# Shaping a minibinder against RimM

Our target is the bacterial ribosome maturation factor RimM: MRCIPVGKVVAEHGLKGEVRFKYYNEVSEEFLKYTSLYAERDGRRTELRPAGIRFQKGFFYIKFEGLDRPEMVSFLMNQELCVREEDLPLPDSDEYYDYQLIGLDVINLRGEKIGKVEQILHTGANDVMVVTGIREIFVPMVDGYVSKIDLGSSCIMVDEDALLV

We start from this 75-residue minibinder: MSEESSPTRRTKRRPGVPDDLSRFRLALAGYESEDLSPEIREKFLAPALAYVRKMAEKEGLDFDDVLARVLRELQ

Predicted starting complex, target first:
């Protein structure tokens, strides 16, 4: 089952096995609903069950079931924690997680492949897909540029002629 | 490994009018974004100016006059 990183353990905290965790998303209430997190290391996936979560000054502090002392969580330092894809909240209409878009084929209105989505830029206004192929193309996430997003076919159709670059 | 992207960050496709002014505004927003590195911001400048040039050619107007006009409309 696909496991999607949601944040990173940045420090041990206290004497009872808490860790300081930096969540990647801005919405912290969403994080409190996960009942299982996973750490992947050396090809192995370890299930971690939060027993207590508190938020302070931009970080979550997590106590895991059965991990009661700092030495028991030392293996988590600087590790990403992930959730199963099926456990992620469903996005709203016309909303996507960045991971769903990255790697998709991008085709123009004539059906010609122009590249793949390499990354998403979050500009504070409209988000922008960086599409790489023969050349690098910046595509705003707006109806006038993005005609169709088809996750089932793993492709995105864009109006390449509307972009001058 | 880009700091501008995380796998669970969300992106929404927004409604928009497909005209050159709106395309200029979108490119300019990227150029002015405080959330992007200076290197990435610079990549939005050429597209922004290209849309101004396209508008100027279509309208039969001077580039600098169109640029001044569209910049006033953002205030």
């Amino acid at each position: 089952m696909r496991c999607i990183p949601v944040g990173k353990v940045v420090a041990e905290h206290g004497l009872k096995g808490e860790v300081r965790f930096k969540y990647y998303n801005e919405v912290s209430e969403e994080f409190l609903k996960y009942t299982s997190l996973y750490a992947e290391r050396d090809g192995r996936r370890t299930e971690l069950r939060p027993a207590g979560i508190r938020f302070q000054k931009g970080f979550f502090y997590i106590k895991f079931e059965g991990l009661d002392r700092p030495e028991m969580v030392s293996f988590l330092m600087n590790q990403e924690l992930c959730v199963r894809e099926e456990d992620l909240p469903l996005p709203d209409s016309d909303e996507y997680y960045d991971y769903q878009l990255i790697g998709l084929d991008v085709i123009n209105l004539r059906g010609e492949k122009i590249g793949k989505v390499e990354q998403i830029l979050h500009t504070g206004a409209n988000d922008v897909m960086v599409v790489t192929g023969i050349r690098e193309i910046f595509v705003p996430m707006v109806d006038g540029y993005v005609s169709k997003i088809d996750l089932g076919s793993s492709c995105i159709m864009v109006d390449e002629d509307a972009l001058l670059v | 490994m880009s700091e501008e992207s995380s796998p669970t960050r969300r992106t929404k496709r927004r409604p928009g009018v497909p005209d050159d002014l709106s395309r200029f505004r979108l490119a300019l927003a990227g150029y002015e974004s405080e959330d992007l590195s200076p290197e990435i911001r610079e990549k939005f400048l050429a597209p922004a100016l290209a849309y101004v040039r396209k508008m100027a050619e279509k309208e039969g107007l001077d580039f600098d006059d169109v640029l001044a006009r569209v910049l006033r409309e953002l205030q």

Let's walk across the site. An extended stretch near the binder's N-terminus runs along target residues D94 to Y99, pairing backbone to backbone in an acidic neighborhood. The chain then turns past target M141 to V146, and the binder's helices cover a largely nonpolar surface that includes target L121, F138 and L164.

Every structure and binding outcome here comes from computation, and none has been measured at the bench. Each variant makes one or two swaps in the best binder so far, which we call the incumbent, and the swaps carry forward only if the variant beats it.

## 1. K43R

We begin in the binder's second helix, where K43 forms a salt bridge with target E136 and rests against target F138. Our calculations indicate that K43R is roughly neutral toward complex formation. Arginine keeps both contacts, so either long, positive side chain seems to serve. The incumbent keeps its lysine.

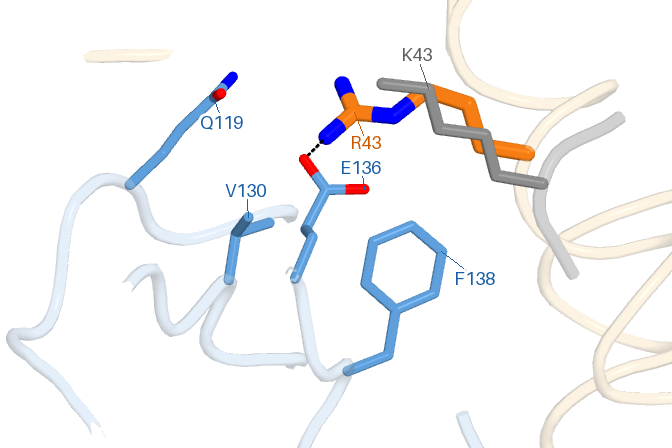
K43R, with the old side chain gray, the new one orange and target residues, including E136 and F138, blue. In every panel, a dashed line is a polar contact in that particular model; some don't hold up in repeat predictions, and the text doesn't count them.

## 2. T8G and A29Y

Binder T8, in a loop, touches target I4 and Y97 and hydrogen-bonds to target N25. Binder A29, in the first helix, grazes target A125. The pair is a predicted step back from the incumbent. Tyrosine now meets that alanine, while glycine makes only backbone bonds. Lost threonine contacts may be the cost, but we can't separate the swaps.

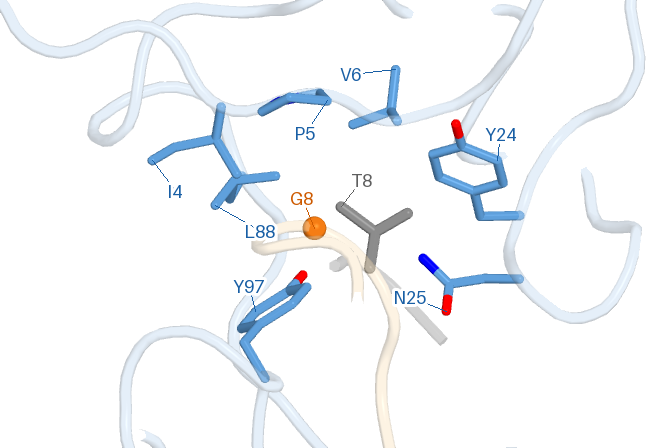
T8G near target I4, N25 and Y97.

## 3. R10Q and K43E

R10, on the binder's strand, bridges to target E30 and contacts target E95 and Y97, while binder K43 pairs with target E136. Next to the incumbent, this variant is predicted to bind worse. No reliable pose emerges, so we can only suspect that shedding positive charge beside these glutamates hurts.

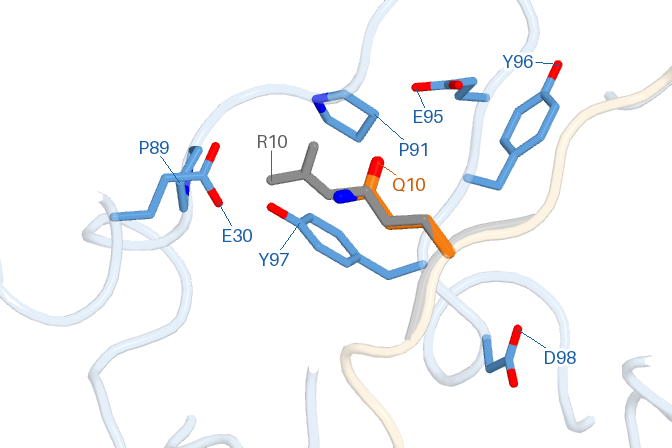
R10Q near target E30, E95 and Y97.

## 4. E3G and R13L

Both are binder loop positions. E3 has no lasting contact, whereas R13 forms salt bridges with target D94 and D143 and lies against target M141, V142 and V146. Predicted binding improves, and both swaps enter the incumbent.

Leucine gives up the bridges but keeps the nonpolar contacts, which may suit its shape. Binder G3 and S5 also make backbone bonds to target H122 and I120. Either swap could be responsible.

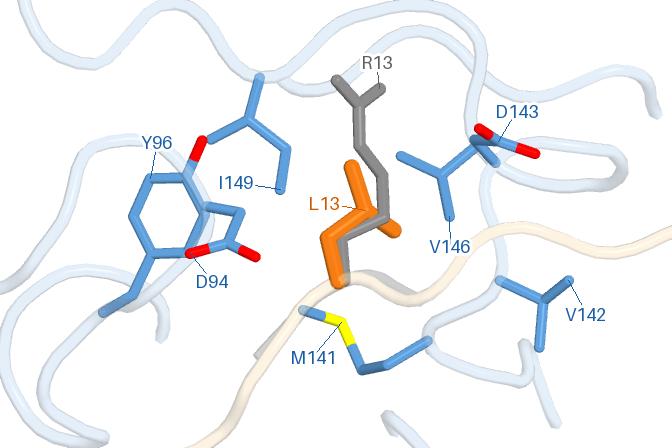
R13L near target D94, M141, D143 and V146.

## 5. R23K

In the binder's first helix, R23 leans on target Y145 and A162 and bonds to the latter's backbone. With lysine there, the modelled grip stays about as it was. Lysine keeps those neighbors, reaches target L164 and bonds to the backbone of target D161, apparently an even trade. We keep arginine.

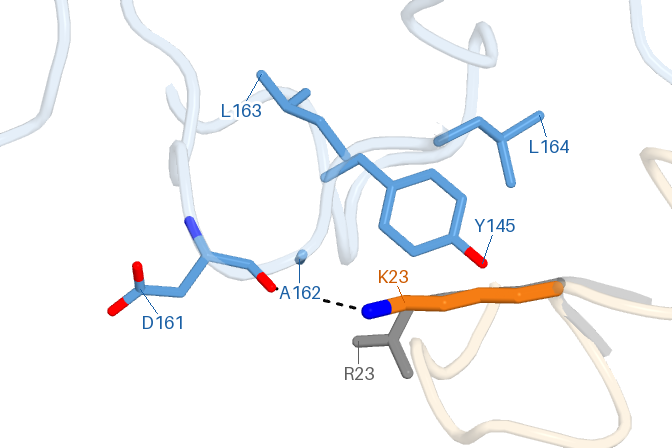
R23K near target Y145, D161 and A162.

## 6. S33P

S33, in the loop between the binder's helices, touches target T123 and hydrogen-bonds to its backbone. The calculations say that S33P strongly disfavors complex formation. We have no trustworthy pose to inspect. Proline removes the hydroxyl and restricts the backbone, and either might unsettle this loop.

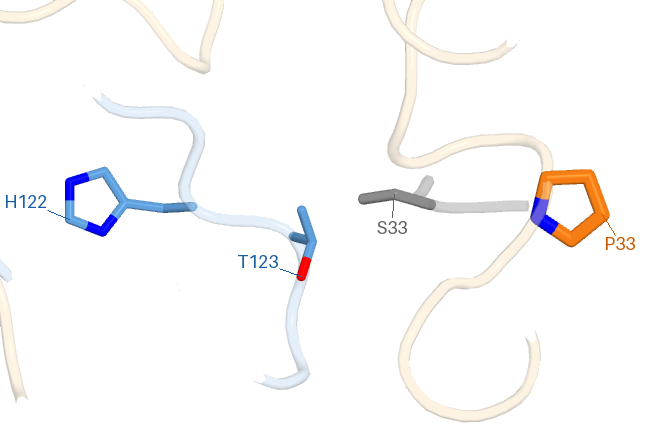
S33P laid onto the earlier design's pose, near target H122 and T123.

## 7. P47L

P47 sits in the binder's second helix and holds no consistent target contact in the incumbent. This swap comes out as a predicted improvement, and we carry it forward. Leucine reaches target F138, plausibly extending the nonpolar interface. Replacing proline may also steady the helix.

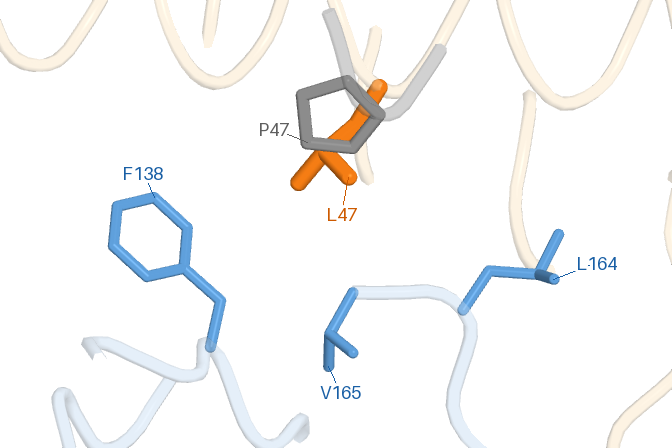
P47L near target F138, L164 and V165.

## 8. S2Q and R9H

In the binder's N-terminal loop, S2 touches target T123, and R9 lies against target H122 while pairing with the backbone of target D98. This variant is expected to bind less well than the incumbent. Histidine keeps both partners, but glutamine finds no stable one, and binder G3, S5 and S6 lose backbone bonds to the target. The loosened tail may explain the result.

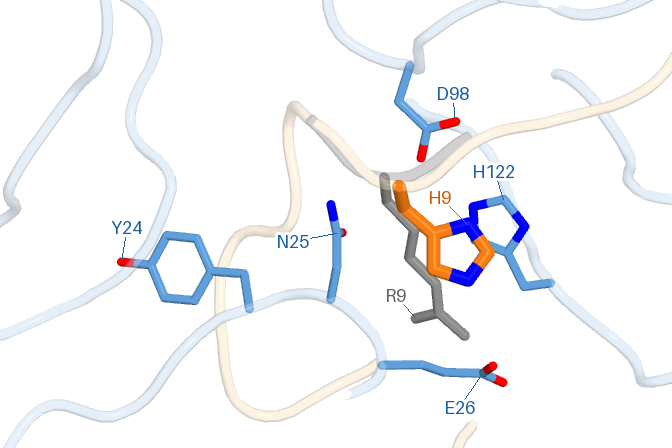
R9H near target N25, D98 and H122.

## 9. K12L and S33R

K12, on the binder's strand, contacts target D94 and E95, with a salt bridge to the former and a backbone bond to target D127. Binder S33 now only brushes target T123 and G124. Computed binding worsens sharply. Leucine loses the bridge and the bond, and arginine finds no regular partner. A greasy residue may sit poorly among these acids, though either swap could be at fault.

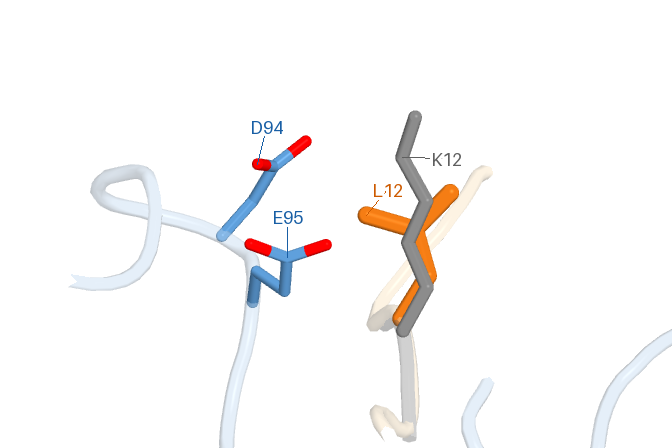
K12L near target D94 and E95.

## 10. G3L and L13N

Binder G3 pairs with the backbone of target H122, and binder L13 nestles against target M141, V142, D143 and V146. These swaps loosen the predicted grip greatly. Yet L3 keeps its backbone bond, and N13 adds hydrogen bonds to target V142 and D143. The contacts offer no clear explanation, although placing a polar amide against nonpolar residues could be costly.

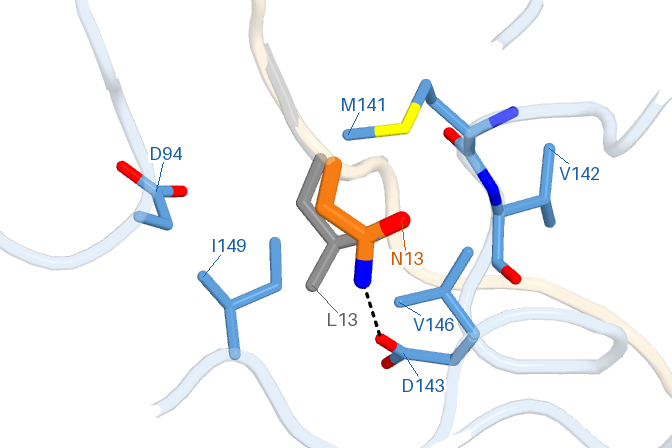
L13N near target M141, V142, D143 and V146.

## 11. R10M

Binder R10 now bridges to target E30 and E95 and hydrogen-bonds to target Y97. By our calculations, R10M disfavors the complex. Methionine lies against target P91, E95, Y96 and Y97, but makes none of those polar links. Length alone seems insufficient here, and the charge probably matters.

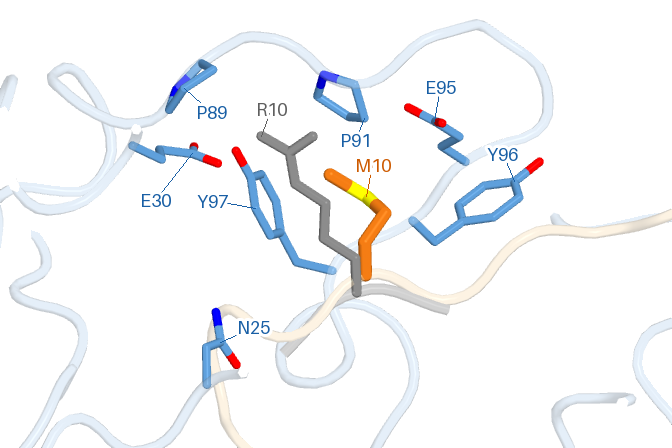
R10M near target E30, E95 and Y97.

## 12. T11L

T11, on the binder's strand, pairs with the backbone of target Y96 and hydrogen-bonds to target D98, amid target L101, I120, D127 and M141. The swap is a large predicted regression. Leucine keeps the backbone pairing and those neighbors but loses the bond to target D98. This spot may need a small side chain with a hydroxyl.

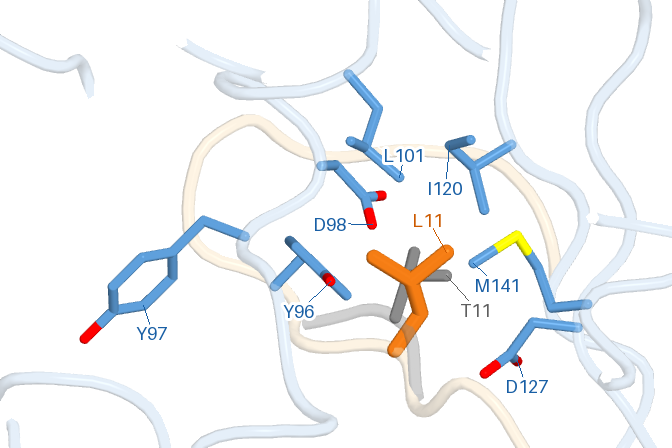
T11L near target Y96, D98 and D127.

## 13. L13I

We return to binder L13, against target M141, V142, D143 and V146, and try its isomer. Beside the incumbent, this variant is predicted to bind far worse. Isoleucine keeps those contacts and adds target I149, but binder R10 loses its bridge to target E95, and binder G16 its backbone bond to target G144. Branching closer to the backbone may displace the surrounding chain.

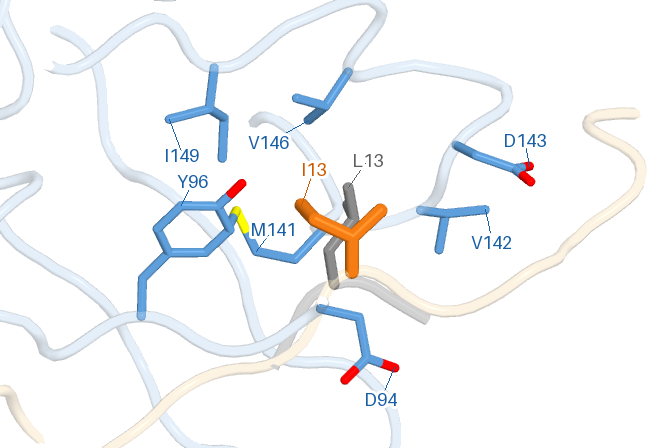
L13I near target M141, V146 and I149.

## 14. R9V

This time binder R9, the neighbor of target D98 and H122, changes alone. Modelled binding weakens. Valine holds the local contacts, yet binder G3, S5 and S6 lose the same backbone bonds as in the histidine variant. That repetition suggests arginine helps seat the tail.

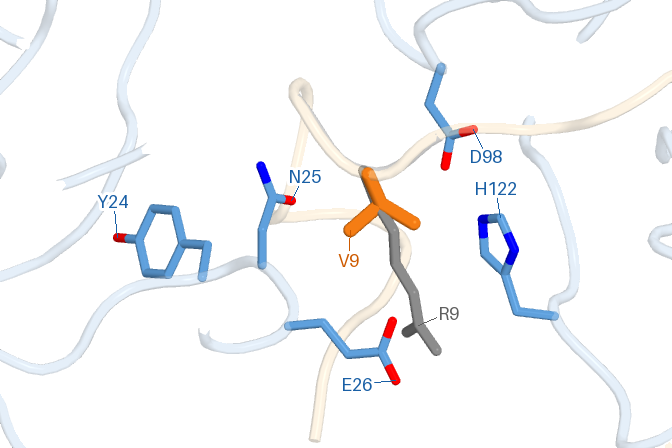
R9V near target D98 and H122.

## 15. T11I

Binder T11, hydrogen-bonded to target D98, now becomes isoleucine, which branches at the same carbon. The computed grip is much looser. The backbone pairing and most neighbors survive, but the side-chain bond is gone. Together with T11L, this points to threonine's hydroxyl or small size, since branching alone doesn't suffice.

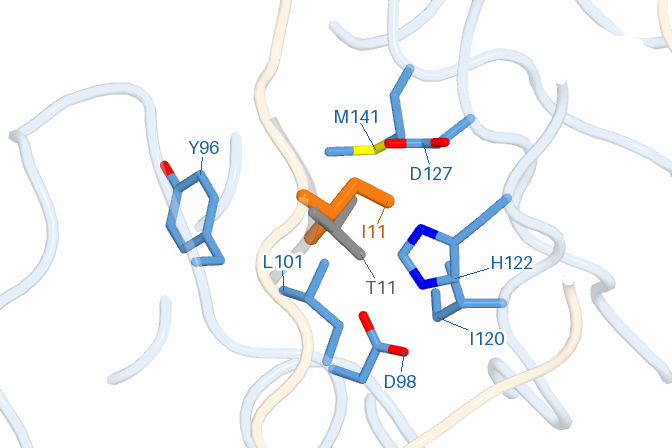
T11I near target Y96, D98 and D127.

## 16. P18L

P18, in the loop before the binder's first helix, rests on target G144, Y145 and A162. Our calculations indicate that P18L favors complex formation, so it joins the incumbent.

Leucine reaches target P140 and V142 while keeping the tyrosine and alanine contacts, and its backbone hydrogen-bonds to target Y145. Fuller coverage of this nonpolar patch is a likely reason. Meanwhile, binder T11 moves its hydrogen bond from target D98 to target D127.

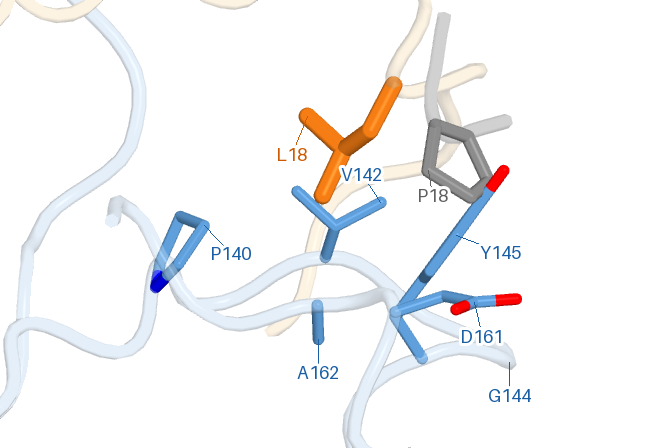
P18L near target P140, V142, Y145 and A162.

## 17. R23D

Binder R23 now bonds to the backbones of target D161 and L163 and touches target L164. R23D registers as a predicted setback. Aspartate bonds to target Y145 instead, and binder L18 loses target P140 and V142. Unlike arginine or lysine, a carboxylate cannot donate hydrogen bonds to backbone carbonyls, which may account for the difference.

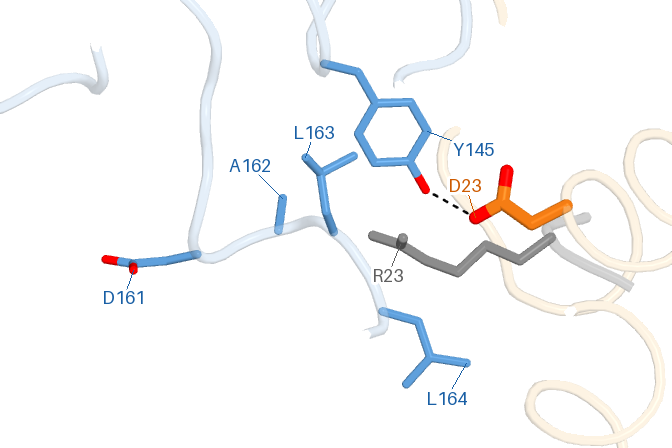
R23D near target Y145, D161 and L163.

## 18. G16E and L18F

Binder G16 skims target V142, D143 and Y145, while L18, in the same binder loop, covers target P140, V142, Y145 and A162. The variant is expected to bind much worse than the incumbent. Phenylalanine leaves that patch for target A125, and glutamate only just reaches target N126. The loop seems to shift, perhaps through added bulk, added charge or lost flexibility.

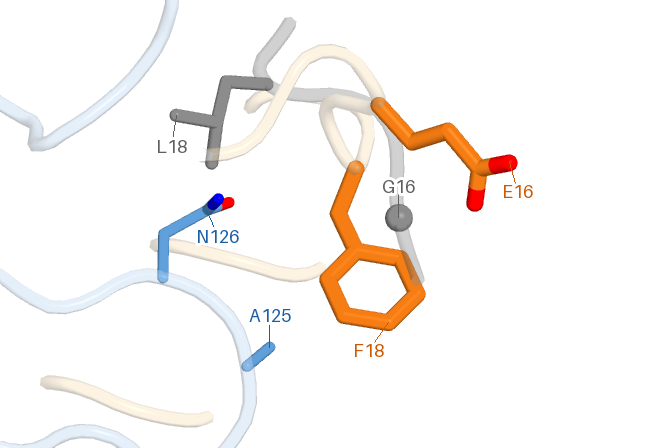
L18F and G16E near target A125 and N126, with the old binder laid onto the new pose.

## 19. T8D

Binder T8 sits against target I4, L88 and Y97 and hydrogen-bonds to target N25. With aspartate, predicted binding worsens. D8 keeps a backbone bond to that asparagine and touches target V6, but loses threonine's other contacts. As the glycine variant also hinted, this position seems to reward a side chain that can both pack and hydrogen-bond.

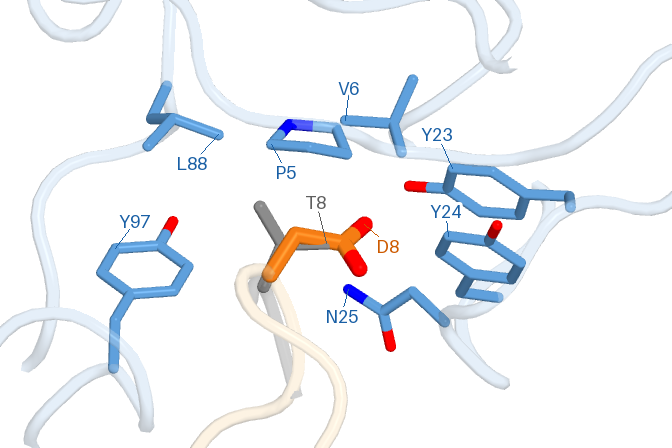
T8D near target V6, N25, L88 and Y97.

## What RimM asks of a binder

The best design carries E3G, R13L, P18L and P47L, and is predicted to bind far better than the start: MSGESSPTRRTKLRPGVLDDLSRFRLALAGYESEDLSPEIREKFLALALAYVRKMAEKEGLDFDDVLARVLRELQ

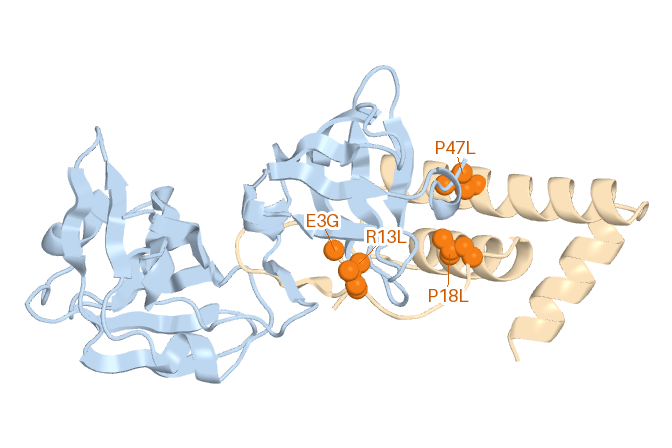
The final complex, with the target pale blue, the binder pale orange and the side chains changed from the start as orange spheres.

The predictions favor an extended binder segment paired with the backbone of target D94 to Y99. Along it, they favor threonine at 8, arginine at 9 beside target H122, arginine at 10 for target E30 and E95, and a small, hydroxyl-bearing threonine at 11 near target D98 and D127.

On the nonpolar patches they favor leucine: binder 18 against target P140, V142 and Y145, binder 47 against target F138, and binder 13 against target M141 and V146, though that last gain comes together with E3G. Binder L36, I40 and F44, never varied here, cover target L121. At binder 23 and 43, lysine and arginine serve about equally.

The predictions argue against bulkier nonpolar residues at binder 11, isoleucine at 13 and proline at 33, and less strongly against aspartate at 8 or 23, valine at 9 and methionine at 10. So in these models, RimM favors nonpolar side chains of just the right shape on its greasy patches, with the polar partners of its acidic residues left in place along the strand.